# Reshaping a minibinder for a leotiomyceta integral membrane protein

The target is an integral membrane protein from leotiomyceta, or possibly one domain of it.

Target sequence: MTSQLGLHPSFAVIPLVSQSLTVFFAGVETTIFISFLRAAETDHAAVQRTARLWWKQWLPWGLSTIFAVTLPGICAGVYAARQLPSDSLEWKLYAAGAAFGSGHFLAGPTISKVIDKICDEEVEKSSETMKYIKRWLQVHTVRTLAADIPALFCFAYLVFGK

Starting binder sequence: MTEKEKYLEAIVEQAEDPDKDALEVMSEFTEITFSGELSSAEIFKYNSKIILAFLKLIEEDPDYQFFADLYGWDDDN

The predicted pose of the binder on its target:
Amino acid sequence: MTSQLGLHPSFAVIPLVSQSLTVFFAGVETTIFISFLRAAETDHAAVQRTARLWWKQWLPWGLSTIFAVTLPGICAGVYAARQLPSDSLEWKLYAAGAAFGSGHFLAGPTISKVIDKICDEEVEKSSETMKYIKRWLQVHTVRTLAADIPALFCFAYLVFGK
Amino acid sequence: MTEKEKYLEAIVEQAEDPDKDALEVMSEFTEITFSGELSSAEIFKYNSKIILAFLKLIEEDPDYQFFADLYGWDDDN
């Protein structure tokens, strides 16, 4: 098969790996923040302070990781779709995967406000840090279920759905 | 407005309703997406509206608990 007539079928492994890492990272984040909620049942004040201080240190690593695992899949999906006939199944799956994956970043403004509250000393003084941890998990669940997982299914189908 | 567009707007309206089961809304949108009837632009447009609707409910309705139910939170205290 020549590359001039289409994209090599194995190209789909790139967005599949990218999106698999994205979904795995989302799962790990979910378990970490559920653990904050569980630990708060034992010592609410200590956990609130720990979460506030921890998030300040975590934020640059978390942002770097999500861009590093998610953007390659979105960019590869767009690139692959541009190489394929628009009436092909492969085009539709690459383009749909990129469309779903891009939805992850729609939560950016909302989650940034929530993170600001988690990191806010006055929120801790009011004993409300765990309220915003719960809100973070709700927003995170929306982007995981409505964007990240559907994108994964699109790219997985390209690799395994023959 | 086409029949497909009317259907998609109805799904968005369900996502805006705090009493509708969010998993059922997402499942219905997933089903039409994978039926092959949507363009990628339609997927992006309507999935974006659905996501933003859920985010608005989370941000504005303190009683909206659907996504919390997935984690088994005790809200009685």

Every structure and binding outcome described here comes from a model, and none has been measured.

## Helix 3 and the C-terminal loop

The first mutant is F54Q+I58H, and it is predicted to be a far looser binder than the starting sequence. Both positions lie in binder helix 3, where F54 rests against target V142 and I58 against target Q138 and V139. With the two polar side chains in place, the model cannot settle on how the binder sits. Removing hydrophobic cover from two valines is a plausible cause, though the effect cannot be divided between the replacements. The start remains the parent sequence, meaning the best design so far, from which the next mutant is made.

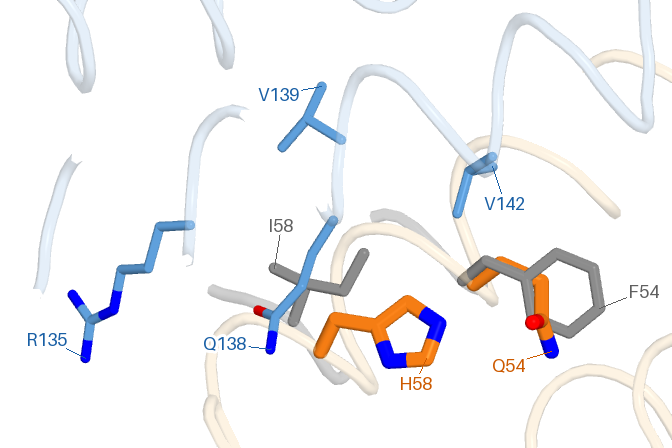
Binder replacements F54Q+I58H near target R135, Q138, V139 and V142, with old side chains in gray, new ones in orange and target residues in blue. Dashes in these pictures mark polar contacts in a single prediction; the text goes by what most predictions agree on, which may be fewer bonds.

F67K leaves the binder's modelled hold on the target looser. In the binder's C-terminal loop, the F67 ring lies against target Q138, T141 and V142, whereas lysine finds no lasting partner. A flexible, charged side chain is probably a poor substitute for a broad nonpolar face on this uncharged patch. F67 stays.

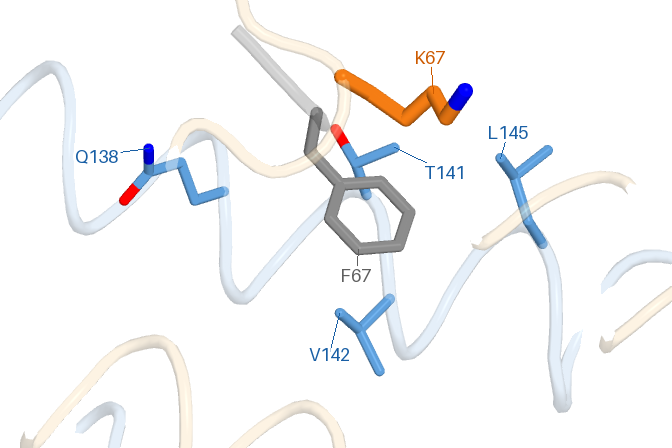
Binder replacement F67K beside target Q138, T141, V142 and L145.

Compared with the parent sequence, the binder carrying S40P shows a large gain in predicted affinity. Near the beginning of helix 3, serine touches only target A95, while proline reaches target W91 and K92 as well. Its compact nonpolar ring may suit the tryptophan and the carbon stem of the lysine. Proline also restricts the backbone and is often comfortable in the first turn of a helix, which could help here. S40P enters the parent sequence.

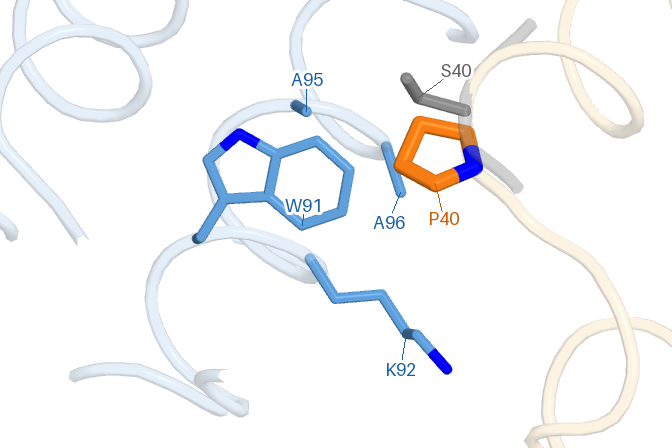
Binder replacement S40P with target W91, K92, A95 and A96.

## Helices 2 and 3 and the loop that follows

The model suggests that T30H+F54I leaves affinity higher than before. In binder helix 2, T30 has no persistent contact, but histidine meets target P150. In helix 3, isoleucine only grazes target V142, which the phenylalanine lay against. Elsewhere, binder F34 gains target P150 and F153, and the backbone of binder Y64 forms a hydrogen bond to target Q138. Closer seating of helix 2 may account for the gain, but neither replacement is tested alone. Both are carried forward.

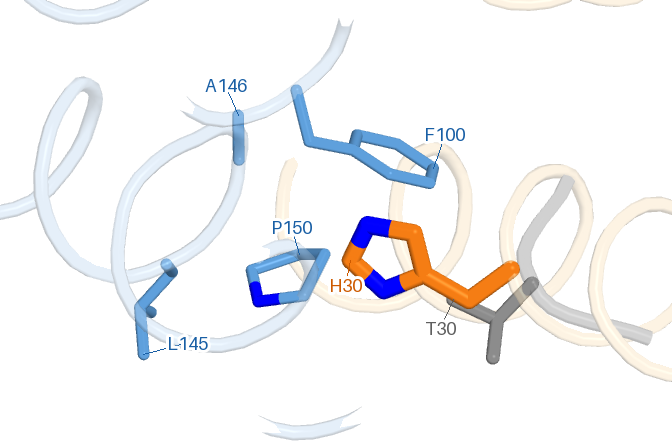
Binder replacement T30H among target F100, L145, A146 and P150.

Given I43M+E59I, the binder is expected to bind the target far worse. In helix 3, methionine keeps the contact of I43 with target F100 and adds target A96. Farther along, isoleucine still touches target T110 but cannot make the hydrogen bond that E59 forms with it, or the salt bridge to target K113. Binder F29, I58 and Y64 also lose contacts with target F100, R135 and Q138, respectively. Either the missing polar interactions or a poor fit of the longer methionine could be responsible, and neither replacement is kept.

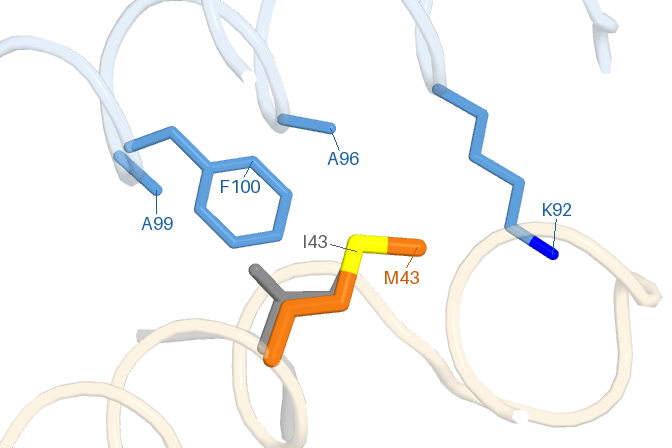
Binder replacement I43M near target K92, A96, A99 and F100.

Predicted binding with F66N holds about steady. In the loop, binder F66 both leans on target Q138 and forms a backbone hydrogen bond with it, and asparagine retains only the bond. Binder P62 gains a backbone hydrogen bond to target R135, while binder I58 stops resting against that arginine. The aromatic ring at position 66 appears dispensable, but the parent sequence is unchanged.

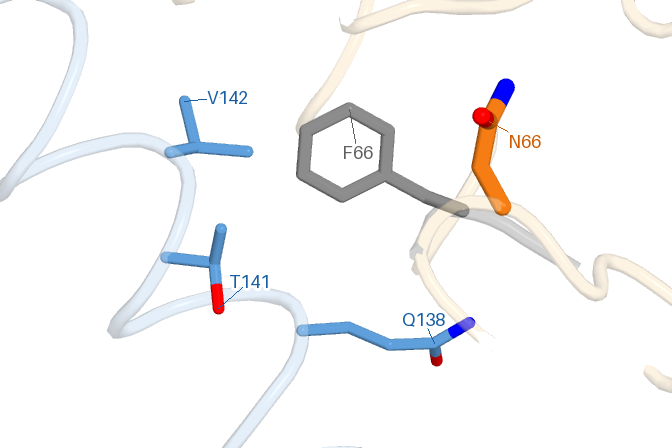
Binder replacement F66N beside target Q138, T141 and V142.

The next mutant is P40S, and it is predicted to be a much looser binder than the parent sequence. Returning to serine gives up target W91 and K92 and leaves only A95. This mirrors the earlier comparison and indicates that proline still matters with T30H+F54I present. P40 is retained.

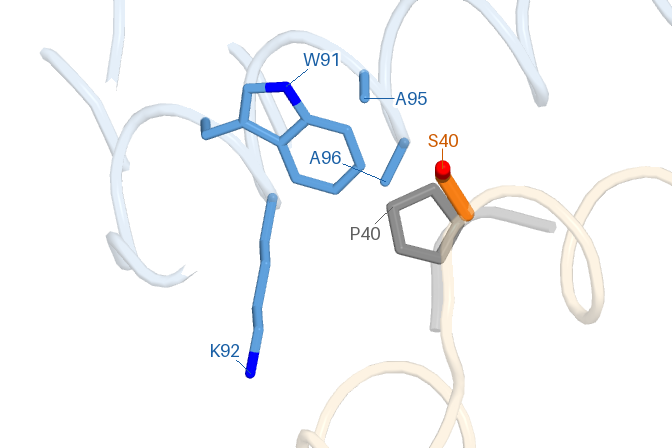
Binder replacement P40S with target W91, K92, A95 and A96.

I43F leaves the computed hold on the target far looser. Like methionine, phenylalanine touches both target A96 and F100, and again binder F29 loses target F100 and binder Y64 loses its backbone bond to target Q138. Binder F34 also parts from target C154. Because this replacement stands alone, it shows that position 43 is sensitive. A reasonable inference is that compact, branched isoleucine fits where longer or bulkier side chains disturb the seating of the helices. I43 stays.

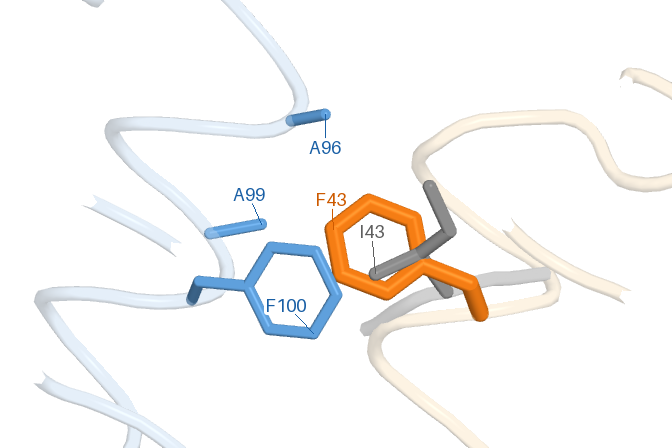
Binder replacement I43F next to target A96, A99 and F100.

Relative to the parent sequence, the binder carrying F34I shows essentially no change in predicted affinity. The phenylalanine in helix 2 lies against target P150, F153 and C154, whereas isoleucine makes no consistent contact. The backbone bond from binder Y64 to target Q138 disappears too. The contacts do not explain why these losses cost so little, and the replacement is not adopted.

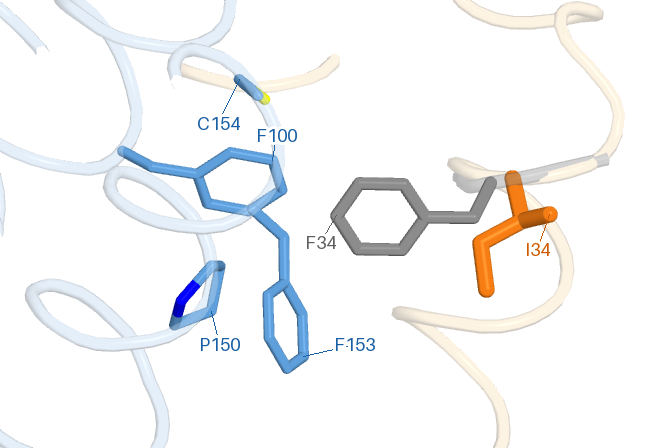
Binder replacement F34I near target F100, P150, F153 and C154.

## The loop along target R135 and Q138, and the opposite end of the interface

The model suggests that F66P raises affinity above that of the parent sequence. Proline keeps both the backbone hydrogen bond and the close contact with target Q138. Around it, the loop changes partners: the backbone of binder Y64 bonds to target R135 instead of Q138, and binder Q65 gains a hydrogen bond to target Q138. Since asparagine at this position is neutral, removal of the aromatic ring is unlikely to be the whole reason. Proline may hold the loop in a shape that suits the target. F66P joins the parent sequence.

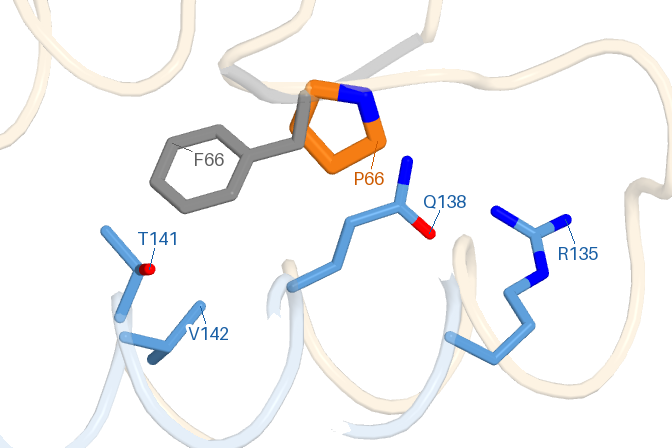
Binder replacement F66P with target R135, Q138, T141 and V142.

If the binder is given P40F+Q65A, it is expected to bind worse. Phenylalanine at position 40 touches target W91, A95, A96 and A99 but not K92, and binder G36 loses its backbone bond to that lysine. In the loop, alanine cannot make the hydrogen bond of Q65 and only brushes target R135 and Q138. Other contacts shift both ways, with binder L55 gaining target T110, for example, and binder I51 losing target V142. Loss of proline is a likely contributor, given P40S, though the pair does not isolate it. Both replacements are set aside.

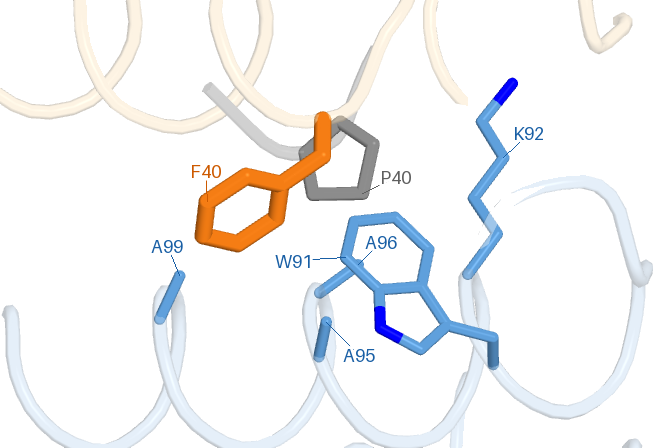
Binder replacement P40F among target W91, K92, A95, A96 and A99.

With F34L, modelled binding stays about level. Leucine, like isoleucine, fails to maintain the contacts with target P150, F153 and C154. Binder F29 also loses target F100, and binder Y71 loses target T30. Two neutral aliphatic replacements suggest that the ring at binder position 34 adds little, and the result also shows that the F29 contact can go without an evident penalty. The parent sequence keeps F34.

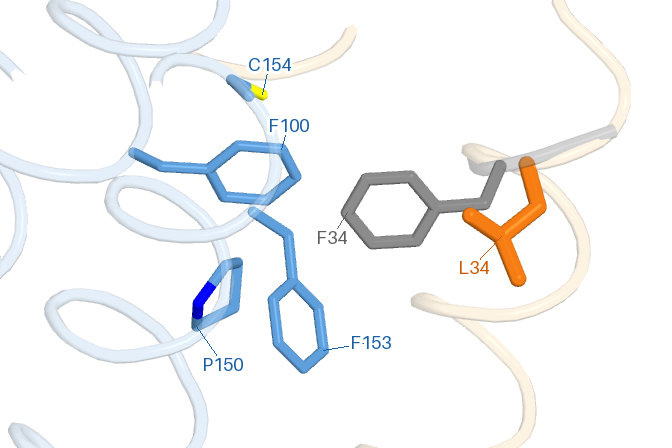
Binder replacement F34L near target F100, P150, F153 and C154.

## Around the rim

P62W is evaluated next, and the resulting binder is predicted to be about as tight as the parent sequence. In the loop, binder P62 only skims target R135, whereas tryptophan spreads over target K131, Y132 and R135. An indole ring can lie well against tyrosine and long basic side chains, yet the added surface brings no clear benefit, perhaps because it is exposed or because the loop loses rigidity. P62 remains.

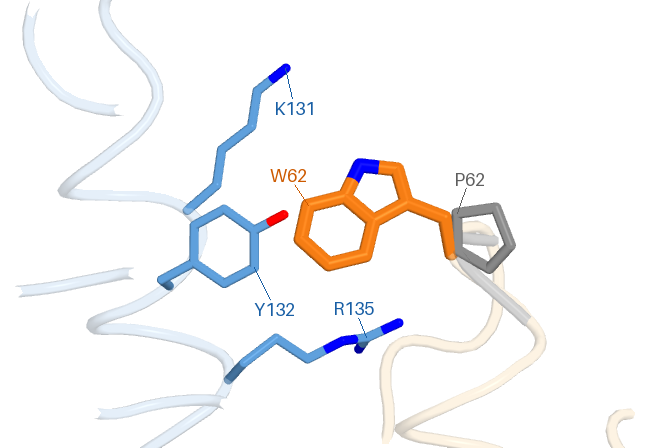
Binder replacement P62W beside target K131, Y132 and R135.

A22P+Q65T leaves the predicted hold on the target much as it was. Position 22, in binder helix 2, has no regular partner on the target as either alanine or proline. At position 65, the shorter threonine loses the hydrogen bond to target Q138 and makes only glancing contact. That bond therefore seems inessential, unless the two replacements offset each other. Neither is carried forward.

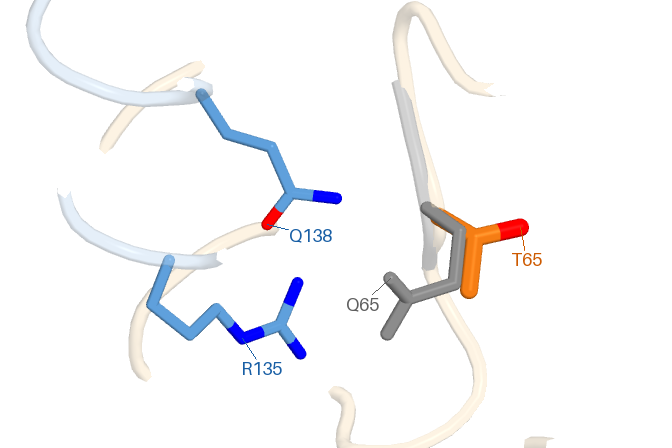
Binder replacement Q65T with target R135 and Q138.

Against the parent sequence, the binder carrying E59W shows no appreciable change in computed affinity. The glutamate's hydrogen bond to target T110 and salt bridge to target K113 give way to a tryptophan lying along target K113, V114 and K117. New nonpolar contact may compensate for the lost polar interactions. A negative charge is evidently not required here, which points some suspicion toward methionine in I43M+E59I. E59 stays.

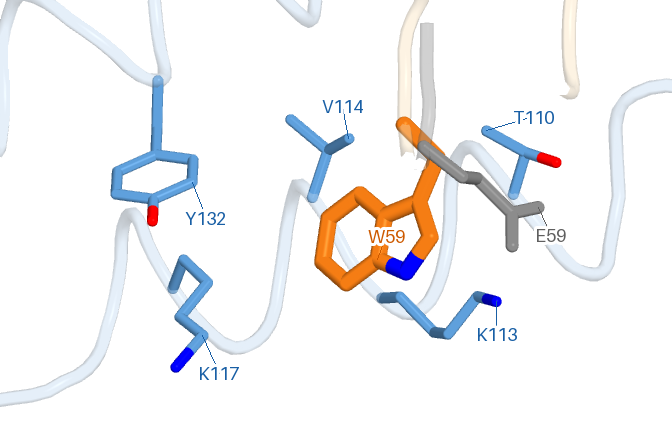
Binder replacement E59W near target T110, K113, V114, K117 and Y132.

## The helical faces

The model suggests that M26I+N77W leaves affinity about where it was. In helix 2, isoleucine sits against target L145 and A146 just as methionine does, so this nonpolar patch keeps a nonpolar partner. At the binder's C-terminus, N77 has only a marginal contact with target K134, and tryptophan finds no stable resting place. The pair is not adopted.

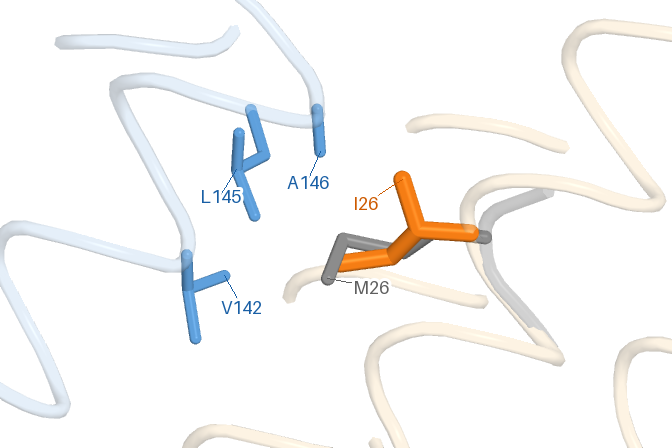
Binder replacement M26I beside target V142, L145 and A146.

Given F44H, the binder is expected to bind much as the parent sequence does. Both rings reach from helix 3 to target A99. This small contact appears to be served equally by phenylalanine and by the smaller, more polar histidine. F44 is retained.

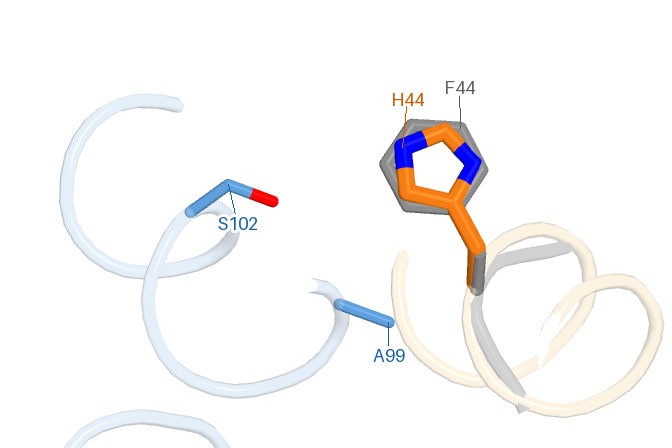
Binder replacement F44H next to target A99 and S102.

Predicted binding with P40M+I58Y worsens. Methionine touches target W91, A95 and A96 but loses K92. Tyrosine keeps the contacts of I58 with target R135, Q138 and V139, reaches target V142 and adds a hydrogen bond to Q138, while binder I54, L55 and P62 gain contacts nearby. As with P40F+Q65A, however, binder G36 loses its bond to target K92, binder F29 loses target F100 and binder I51 loses target V142. The shared pattern suggests a cost of replacing proline, although the effect of tyrosine alone is unknown. The parent sequence stands.

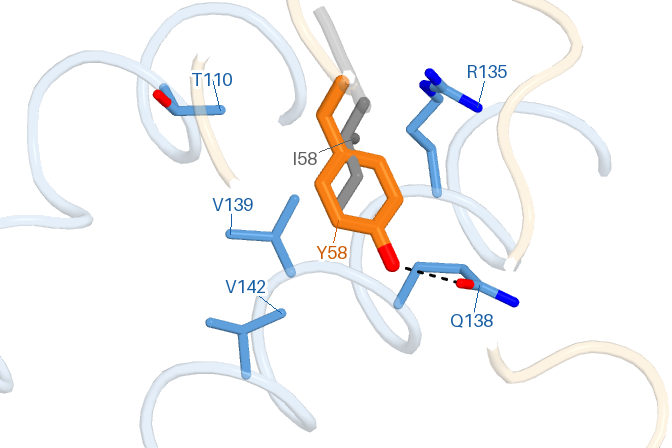
Binder replacement I58Y among target T110, R135, Q138, V139 and V142.

M26I is now evaluated alone, and the binder is predicted to be about as tight as the parent sequence. Isoleucine again covers target L145 and A146, and binder H30 gains a hydrogen bond to the backbone of target L145 without a discernible benefit. Either hydrophobic side chain seems adequate on this patch, and M26 stays.

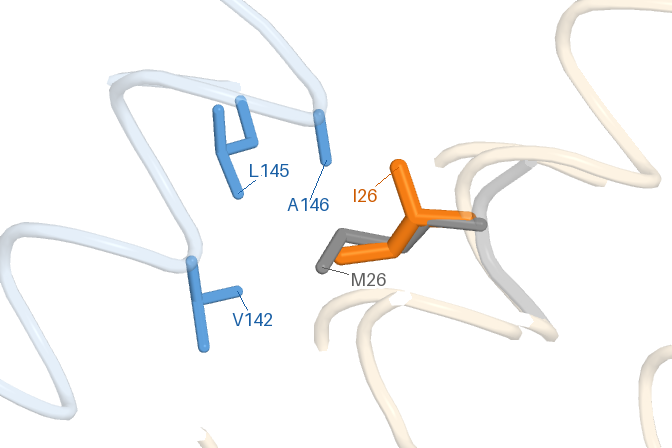
Binder replacement M26I with target V142, L145 and A146.

## The whole interface

The best design overall carries T30H+S40P+F54I+F66P. It is predicted to bind far better than the start, and its interface is modelled with confidence.

Final binder sequence: MTEKEKYLEAIVEQAEDPDKDALEVMSEFHEITFSGELSPAEIFKYNSKIILAILKLIEEDPDYQPFADLYGWDDDN

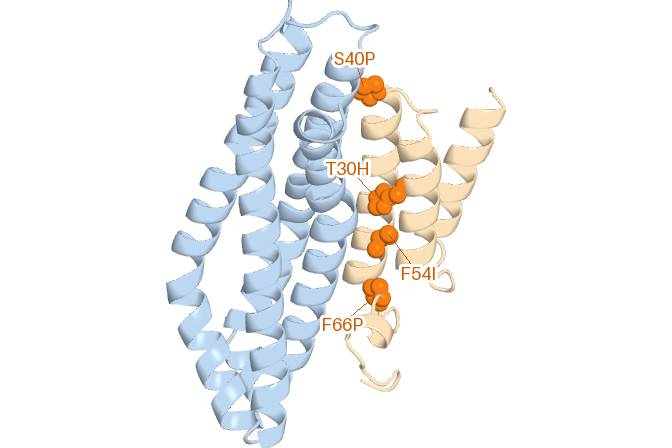
The final complex, with the target in pale blue, the binder in pale orange and side chains that differ from the start as orange spheres.

The predictions favor a largely hydrophobic helical face, followed by a loop that runs along target R135 and Q138. The clearest preferences are proline at binder position 40 against target W91, K92 and A95, isoleucine at 43 against target F100, proline at 66 beside target Q138, and phenylalanine at 67 over target Q138, T141 and V142. Binder H30 and I54 are favored as a pair. Binder N47, I51, L55, Y71 and W73 also form much of the modelled interface, although no mutant tests them.

The predictions argue against serine at binder position 40, phenylalanine at 43 and lysine at 67. On the evidence of paired replacements, they also caution against large side chains at 40, methionine at 43, and making 54 and 58 polar together. Binder positions 26, 34, 44, 59 and 62 each accept a different side chain with little predicted change. On this target, the model appears to reward well-fitting nonpolar side chains and well-placed prolines more than extra bulk or additional contacts.